Mutating a minibinder against profilin

The target is profilin from Heteroconchia.

Target sequence: MSWEAYVKGQLMTPGDMASAGIYGLDGGEWSREGPIKPLPTEITRLIAIIQGKETDFNSIRLGGMSFLYITHDPQEGCITLNRINAPSDEEKYVCCGYLSKGCFIFGAVVGNWRMGNCSKVSCRLRDYLKQVGY

Starting binder sequence: SPRPKEIKEAFAAFFMAVYRFFEERLGGGNAALRQFEKLLDQLEEADDEEEVFDLIDSLFILAEFLARLAQ

Predicted starting complex, target first:
């Protein structure tokens, strides 16, 4: 299964996501769908926050969009963000990231009520990829 | 209809009560609770309507996370 098939078939559709992606630990994009286009350094910063290596999370940017840090869990390997200064309600993304052995899974939804499923789907894919060596 | 300042004050009071509820259950050293307090301080100081609503949304998201921690 290609990385594109994972993003489209295991994140975007089952998560009802507006945007999703899978990135290497160097922040390089393996596959992405939707309007949130993080730079490699932005991805490695999210990973560093999860790992406890970064302590400044007051301002987070992903692909020209601004987010508030909400929380992270170093044991679960996850982070949650909420977009600020969105141009419309349809672009008010709530995001999660899940860290695996060799990659980082990112998912984003519109509407706080979708966040539970967004996290569940992202976590499930991370767990599967970790189990098969990613 | 309520003005942004009235909405801010109502939600600030509500989220202060939420903060105290979780502080009792999770303790003052909890990192997510510290982030909640920080966002609540920002809400109280915010003057811009867009900032106020972004902070309210963020506090609700974090409150749901805190609720899961307290279970």
């Amino acid at each position: 299964m290609s990385w594109e098939a994972y993003v489209k078939g295991q994140l975007m559709t089952p998560g009802d996501m507006a945007s999703a992606g899978i990135y290497g630990l160097d922040g390089g994009e393996w596959s992405r769908e939707g309007p949130i286009k993080p730079l490699p350094t932005e991805i490695t910063r999210l990973i560093a926050i999860i790992q406890g290596k970064e302590t400044d999370f007051n301002s987070i940017r992903l692909g020209g969009m601004s987010f508030l840090y909400i929380t992270h869990d170093p044991q679960e390997g996850c982070i949650t963000l909420n977009r600020i200064n969105a141009p419309s309600d349809e672009e008010k993304y709530v995001c999660c990231g899940y860290l695996s052995k060799g990659c980082f899974i990112f998912g984003a939804v519109v509407g706080n009520w979708r966040m539970g499923n967004c996290s569940k789907v992202s976590c499930r894919l991370r767990d599967y990829l970790k189990q098969v060596g990613y | 209809s309520p003005r942004p300042k009235e909405i801010k004050e109502a939600f600030a009071a509500f989220f202060m009560a939420v903060y105290r509820f979780f502080e009792e259950r999770l303790g003052g050293g909890n990192a997510a609770l510290r982030q909640f307090e920080k966002l609540l301080d920002q809400l109280e100081e915010a003057d811009d309507e867009e900032e106020v609503f972004d902070l309210i949304d963020s506090l609700f998201i974090l409150a749901e996370f805190l609720a899961r921690l307290a279970q």

All structures and effects on binding described here were predicted by computation, and none was measured in an experiment.

Round 1. L55R/S58G scored far below the starting design. On the binder's third helix, Ser58 had hydrogen-bonded to target Asn82, and glycine, with no hydroxyl, could not. Arg55 only grazed target Leu68 and Ile84, while binder Lys38 lost its bond to target Asn58. The missing bonds and glycine's poor helix propensity may both have contributed.

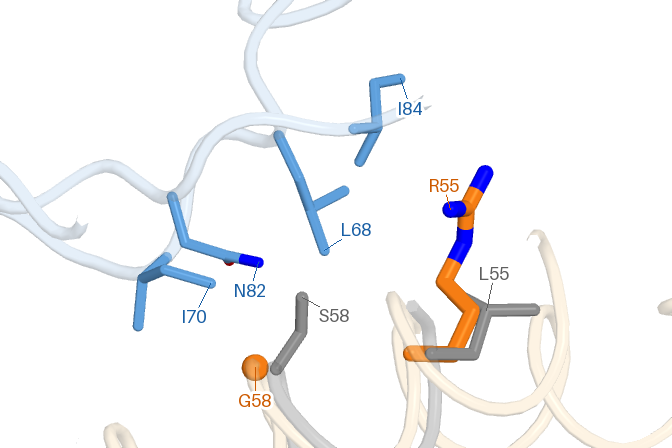
S58G and L55R near target Leu68, Ile70, Asn82 and Ile84, with old side chains gray, new ones orange and target residues blue. Throughout, dashed lines are the polar contacts of just the one model drawn; a bond that most other predictions lack is treated as absent in the text.

Round 2. K38L/L39I, on the second helix, left predicted binding about the same. Leu38 gave up the lysine's hydrogen bond to target Asn58, while Ile39 packed against target Leu68, which the leucine had only brushed. Binder Ile61 and Leu62 also lost some packing. Gains and losses may have cancelled, and the starting design remained the incumbent.

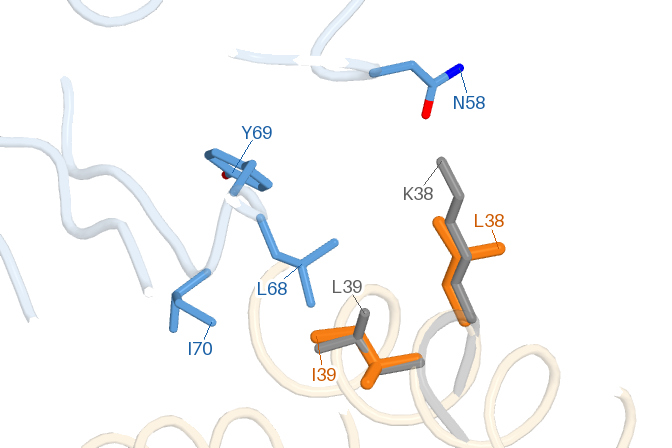
L39I and K38L beside target Asn58, Leu68, Tyr69 and Ile70.

Round 3. Q35Y/I61W was much less likely to bind, by the model, and had no reliable pose. Binder Gln35 had lain against target Tyr69 and bonded to its backbone, while Ile61 had nestled among target Ile70, Asn82, Val94 and Asn112. Tryptophan may have been too large there, but both anchors changed at once.

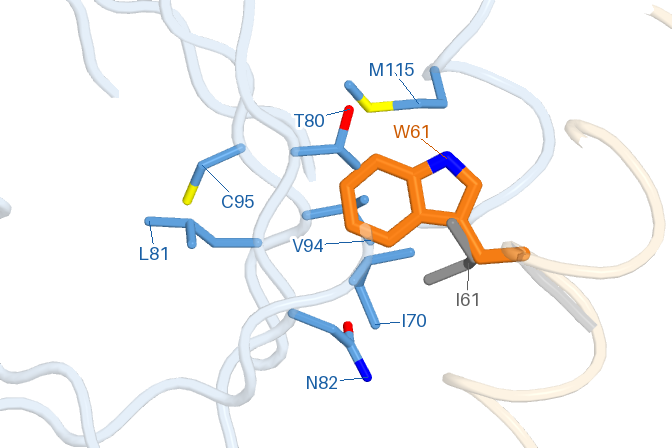
I61W, overlaid on the earlier pose, with target Ile70, Asn82, Val94 and Met115.

Round 4. Q35R/E50I was predicted to impair binding severely. The mutations replaced the glutamine bonded to target Tyr69 and the third-helix glutamate resting on target Asn85. No dependable pose emerged, so the contacts could not explain the result.

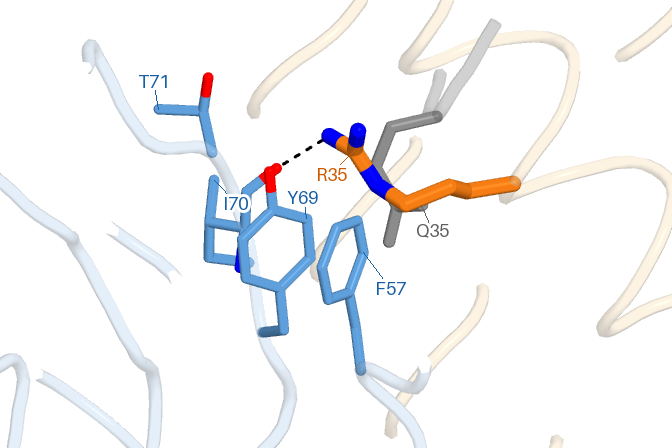
Q35R with target Phe57, Tyr69, Ile70 and Thr71.

Round 5. E50K/F60E scored level with the incumbent and was not kept. Lys50 still packed on target Asn85 and added a hydrogen bond to the Ala86 backbone. Glu60, like the phenylalanine, hardly reached target Asn112. In this pairing at least, neither the negative charge at 50 nor the ring at 60 seemed essential.

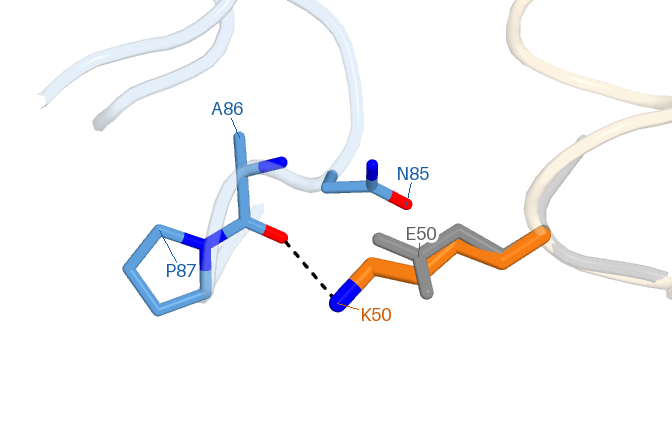
E50K beside target Asn85, Ala86 and Pro87.

Round 6. With D54G/I61M the modelled interaction got much weaker, and the binder took a different pose. Asp54 had packed on target Ile84 and bonded to the Asn85 backbone, whereas glycine made no steady contact. Met61 lay against target Leu68 and Ile84, away from the isoleucine's site. Losing either anchor could have let the helix move.

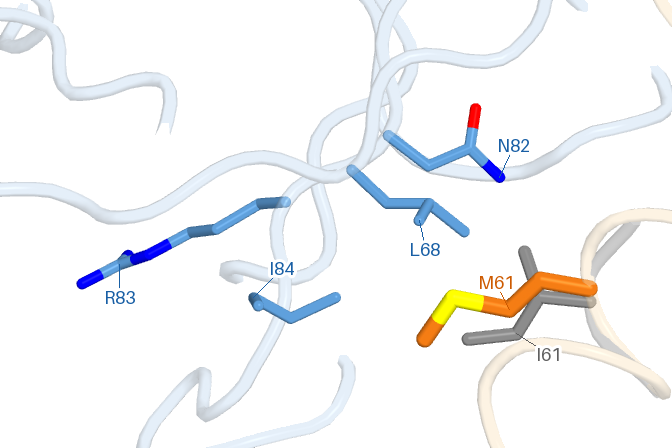
I61M near target Leu68, Asn82, Arg83 and Ile84, with the old binder overlaid on the new pose.

Round 7. A17R/Q35R was predicted to improve binding and became the incumbent. Arg35 kept the glutamine's packing and backbone bond at target Tyr69, and its longer side chain, rich in hydrogen-bond donors, also reached the backbone and side chain of Asn58. Binder Gln42 gained a bond to that asparagine as Lys38 lost its own. Position 17, on the first helix, made no steady target contact before or after. Arg35 was thus the likelier contributor, although it was not isolated and had fared badly alongside E50I.

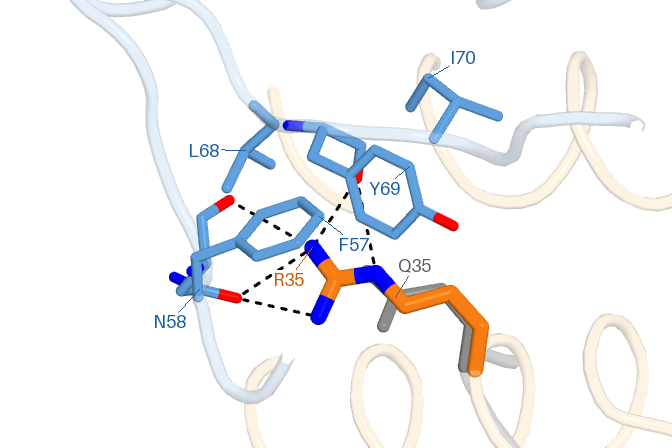
Q35R with target Phe57, Asn58, Leu68, Tyr69 and Ile70.

Round 8. D57S/F65Y scored above the incumbent and replaced it, carrying the round 7 mutations forward. On the third helix, Asp57 had only skimmed target Asn82, Lys92 and Asn112, but serine hydrogen-bonded to both asparagines. Tyr65 packed on target Thr71 as the phenylalanine had. A small hydroxyl fitting between the amides was a plausible explanation, though the tyrosine may have shared in the gain.

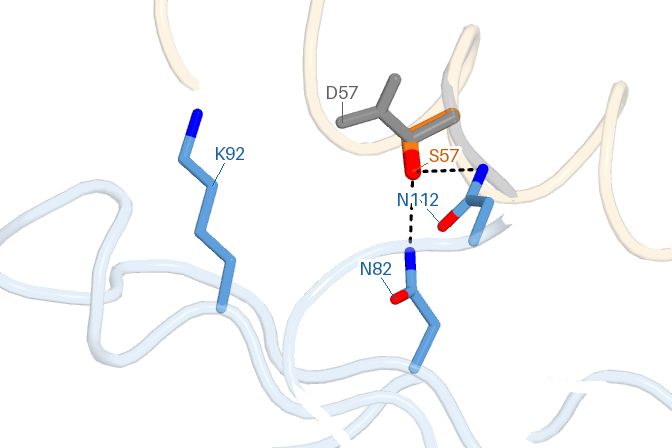
D57S among target Asn82, Lys92 and Asn112.

Round 9. R35Y/Y65I made the design far less likely to bind, by the model. Tyr35 held on to target Tyr69 and packed on Ile70, but neither it nor binder Gln42 bonded to Asn58. Ile65 packed on target Thr71 and Thr80, and binder Leu62 slipped off Thr71. New packing appeared at target Met115, but apparently did not make up for what was lost.

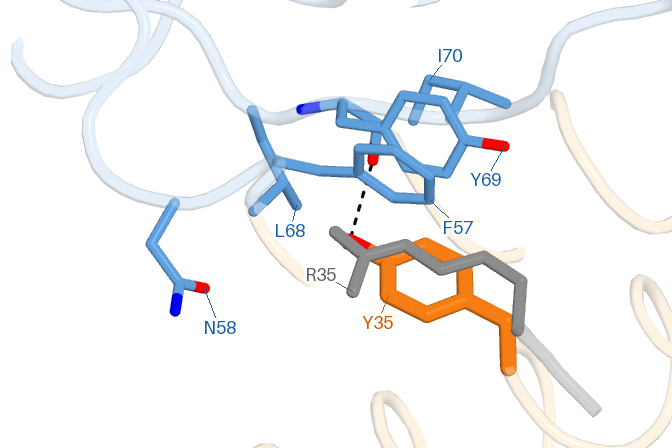
R35Y with target Phe57, Asn58, Leu68, Tyr69 and Ile70.

Round 10. E50Q/L62I fell well below the incumbent in score. Gln50 made the same contacts with target Asn85 and Ala86 as the tolerated Lys50, which cast suspicion on position 62. There isoleucine kept target Ile70 but lost Thr71, perhaps because it branches closer to the backbone than leucine. Binder Gln42 also lost its bond to target Asn58, and Arg35 its bond to that residue's backbone.

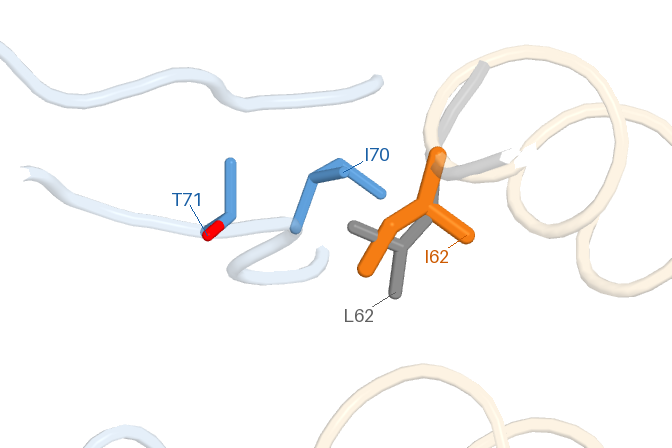
L62I beside target Ile70 and Thr71.

Round 11. The modelled interaction got weaker with L39M/E50T. Met39 packed on target Ile70, where leucine had lightly touched Asn58 and Leu68, and the short Thr50 scarcely reached target Asn85. Binder Arg35 and Gln42 both let go of Asn58, which may have outweighed the added hydrophobic contact.

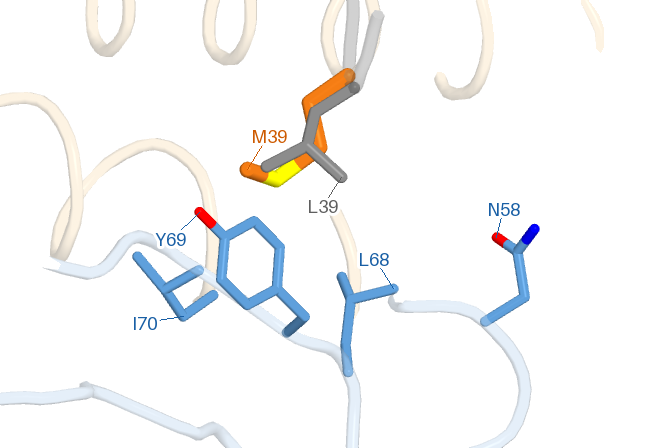
L39M near target Asn58, Leu68, Tyr69 and Ile70.

Round 12. E50N/I61R was predicted to impair binding greatly, and the model could not place the binder with confidence. Glu50 had rested on target Asn85, and Ile61 on Asn82, Val94 and Asn112. A long, charged side chain probably suited the isoleucine's site poorly, though the shorter residue at 50 could also have mattered.

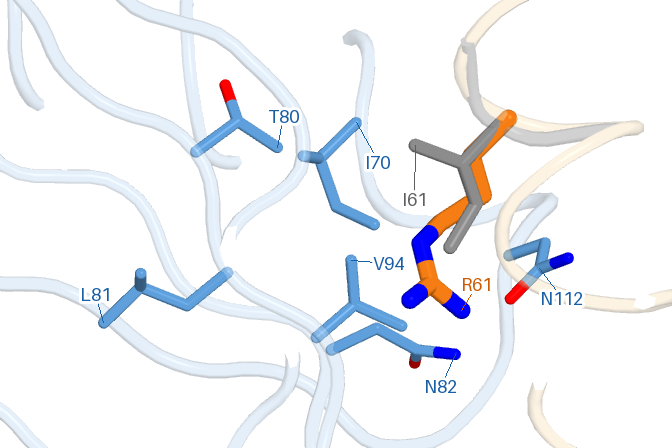
I61R, overlaid on the earlier pose, with target Ile70, Asn82, Val94 and Asn112.

Round 13. A32E/I61L scored far below the incumbent. Leu61 kept the isoleucine's target partners and added Ile70, while Glu32, on the second helix, only brushed target Thr71 and His72, much as alanine had brushed Thr71. The contacts did not account for so large a drop.

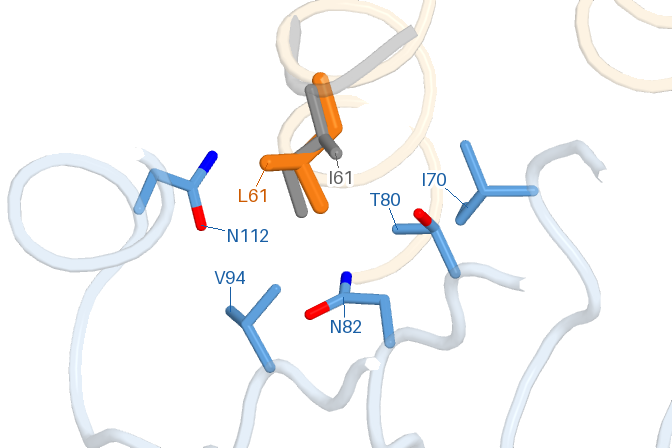
I61L among target Ile70, Thr80, Asn82, Val94 and Asn112.

Round 14. By the model, R35K/E50R was much less likely to bind. Lys35 preserved the charge, the contacts with target Tyr69 and the bond to the Asn58 side chain, but missed the Asn58 backbone. Arg50 packed on target Asn85 as glutamate had. Lysine's amine may have bridged less well than arginine's broad guanidinium, although that small difference did not clearly explain the size of the loss.

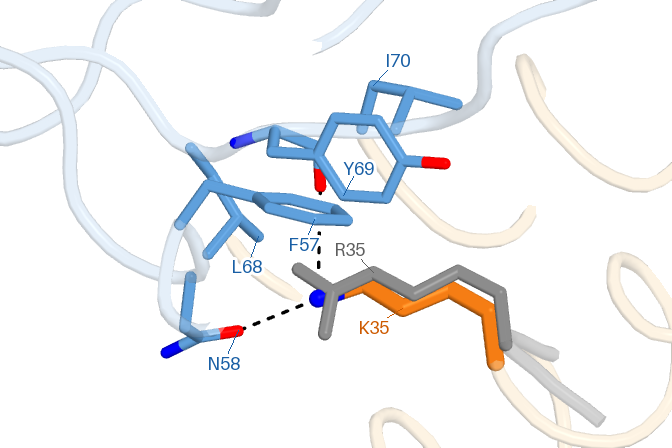
R35K with target Phe57, Asn58, Leu68, Tyr69 and Ile70.

Round 15. A32E/L62A made the modelled interaction much weaker. Leu62 had covered target Ile70 and Thr71, whereas alanine just grazed Ile70, and binder Arg35 and Gln42 lost their bonds to target Asn58. New hydrogen bonds from Glu32 to target Thr71 and from Tyr65 to target Thr80 did not rescue the design. Lost packing was a likely cause, but Glu32 had also been present in the round 13 drop.

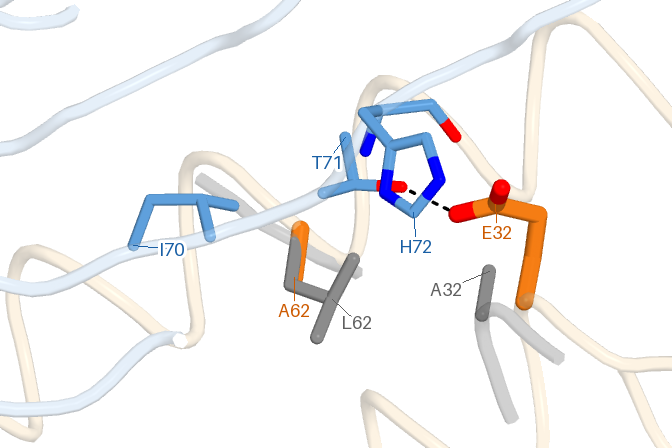
L62A and A32E beside target Ile70, Thr71 and His72.

Round 16. L39I/Q42M made no clear difference to predicted binding, and the incumbent stayed. Ile39 again packed on target Leu68, and Met42 traded the glutamine's hydrogen bond to target Asn58 for packing against it. With Arg35 still attached to Asn58, the bond from position 42 appeared replaceable.

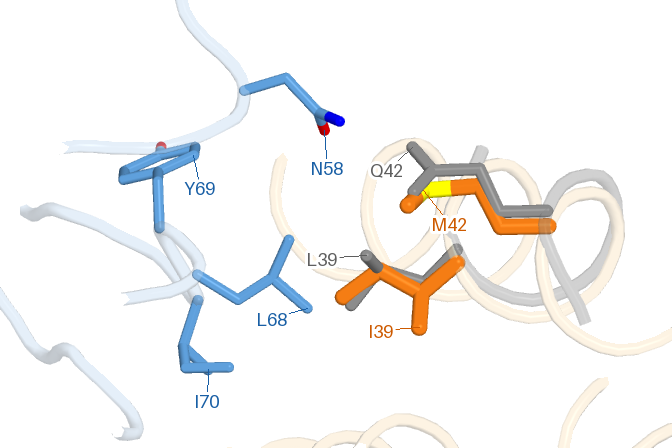
L39I and Q42M near target Asn58, Leu68, Tyr69 and Ile70.

Round 17. R35Y/I61F scored far lower than the incumbent and yielded no trustworthy pose. As in round 3, aromatic rings replaced both the binder's polar link to target Tyr69 and its compact contact with Val94. Their bulk may have disturbed the fit, but the effects could not be separated.

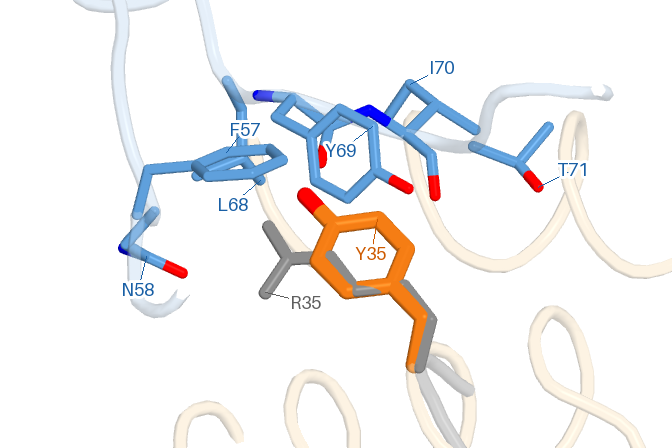
R35Y, overlaid on the earlier pose, with target Phe57, Asn58, Tyr69 and Thr71.

Round 18. A large loss of binding was predicted for R35I/F60Y, again without a reliable pose. Isoleucine's side chain could supply none of the arginine's hydrogen bonds to target Asn58 and Tyr69. Since binder Phe60 had barely met target Asn112, position 35 was the likelier cause.

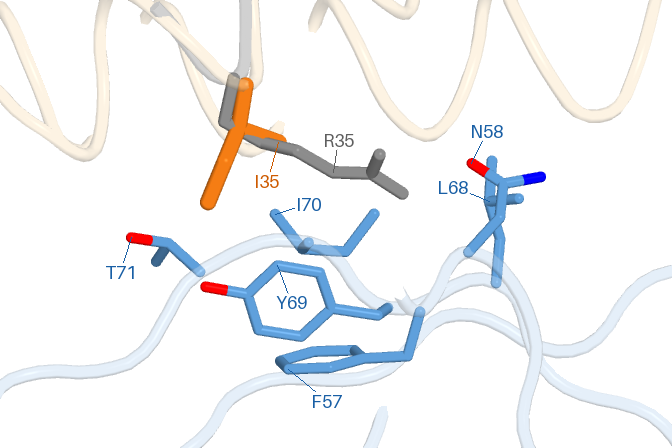
R35I, overlaid on the earlier pose, with target Phe57, Asn58, Tyr69 and Thr71.

The best design overall was the one from round 8, carrying A17R/Q35R/D57S/F65Y. It scored above the starting design, and its interface was predicted with confidence.

Final binder sequence: SPRPKEIKEAFAAFFMRVYRFFEERLGGGNAALRRFEKLLDQLEEADDEEEVFDLISSLFILAEYLARLAQ

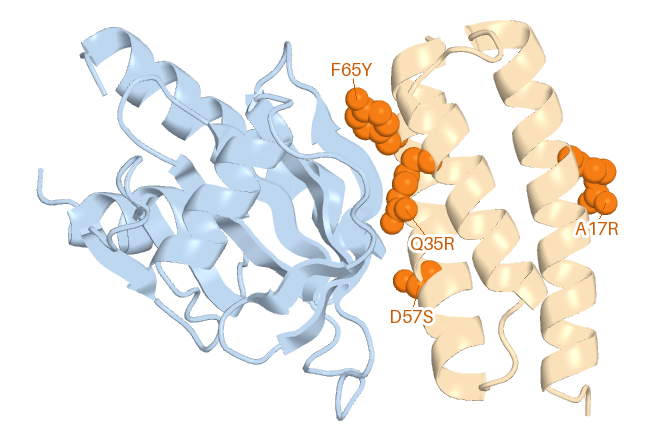
The final complex, with the target pale blue, the binder pale orange and side chains that differ from the start as orange spheres.

For this profilin, the predictions favored a polar anchor on the binder's second helix and close-fitting side chains along its third. Arginine was preferred at 35, bridging target Asn58 and Tyr69, with glutamine at 42 or, alongside Ile39, methionine. On the third helix, the model favored serines at 57 and 58 to bond with target Asn82, with Ser57 also reaching Asn112, and Glu50 and Asp54 against the Ile84–Asn85 loop. The preferred packing came from Leu55 on target Leu68, Ile61 on Val94 and the neighbouring asparagines, Leu62 on Ile70 and Thr71, and an aromatic ring at 65 on Thr71.

The predictions argued against glycine at 54 or 58, tyrosine, isoleucine or lysine at 35, glutamate at 32, and every replacement tried for Ile61 or Leu62. Extra contacts elsewhere did not compensate when the hold on target Asn58 loosened in the Arg35 designs. Because all mutations came in pairs, these preferences remain inferences about the individual positions.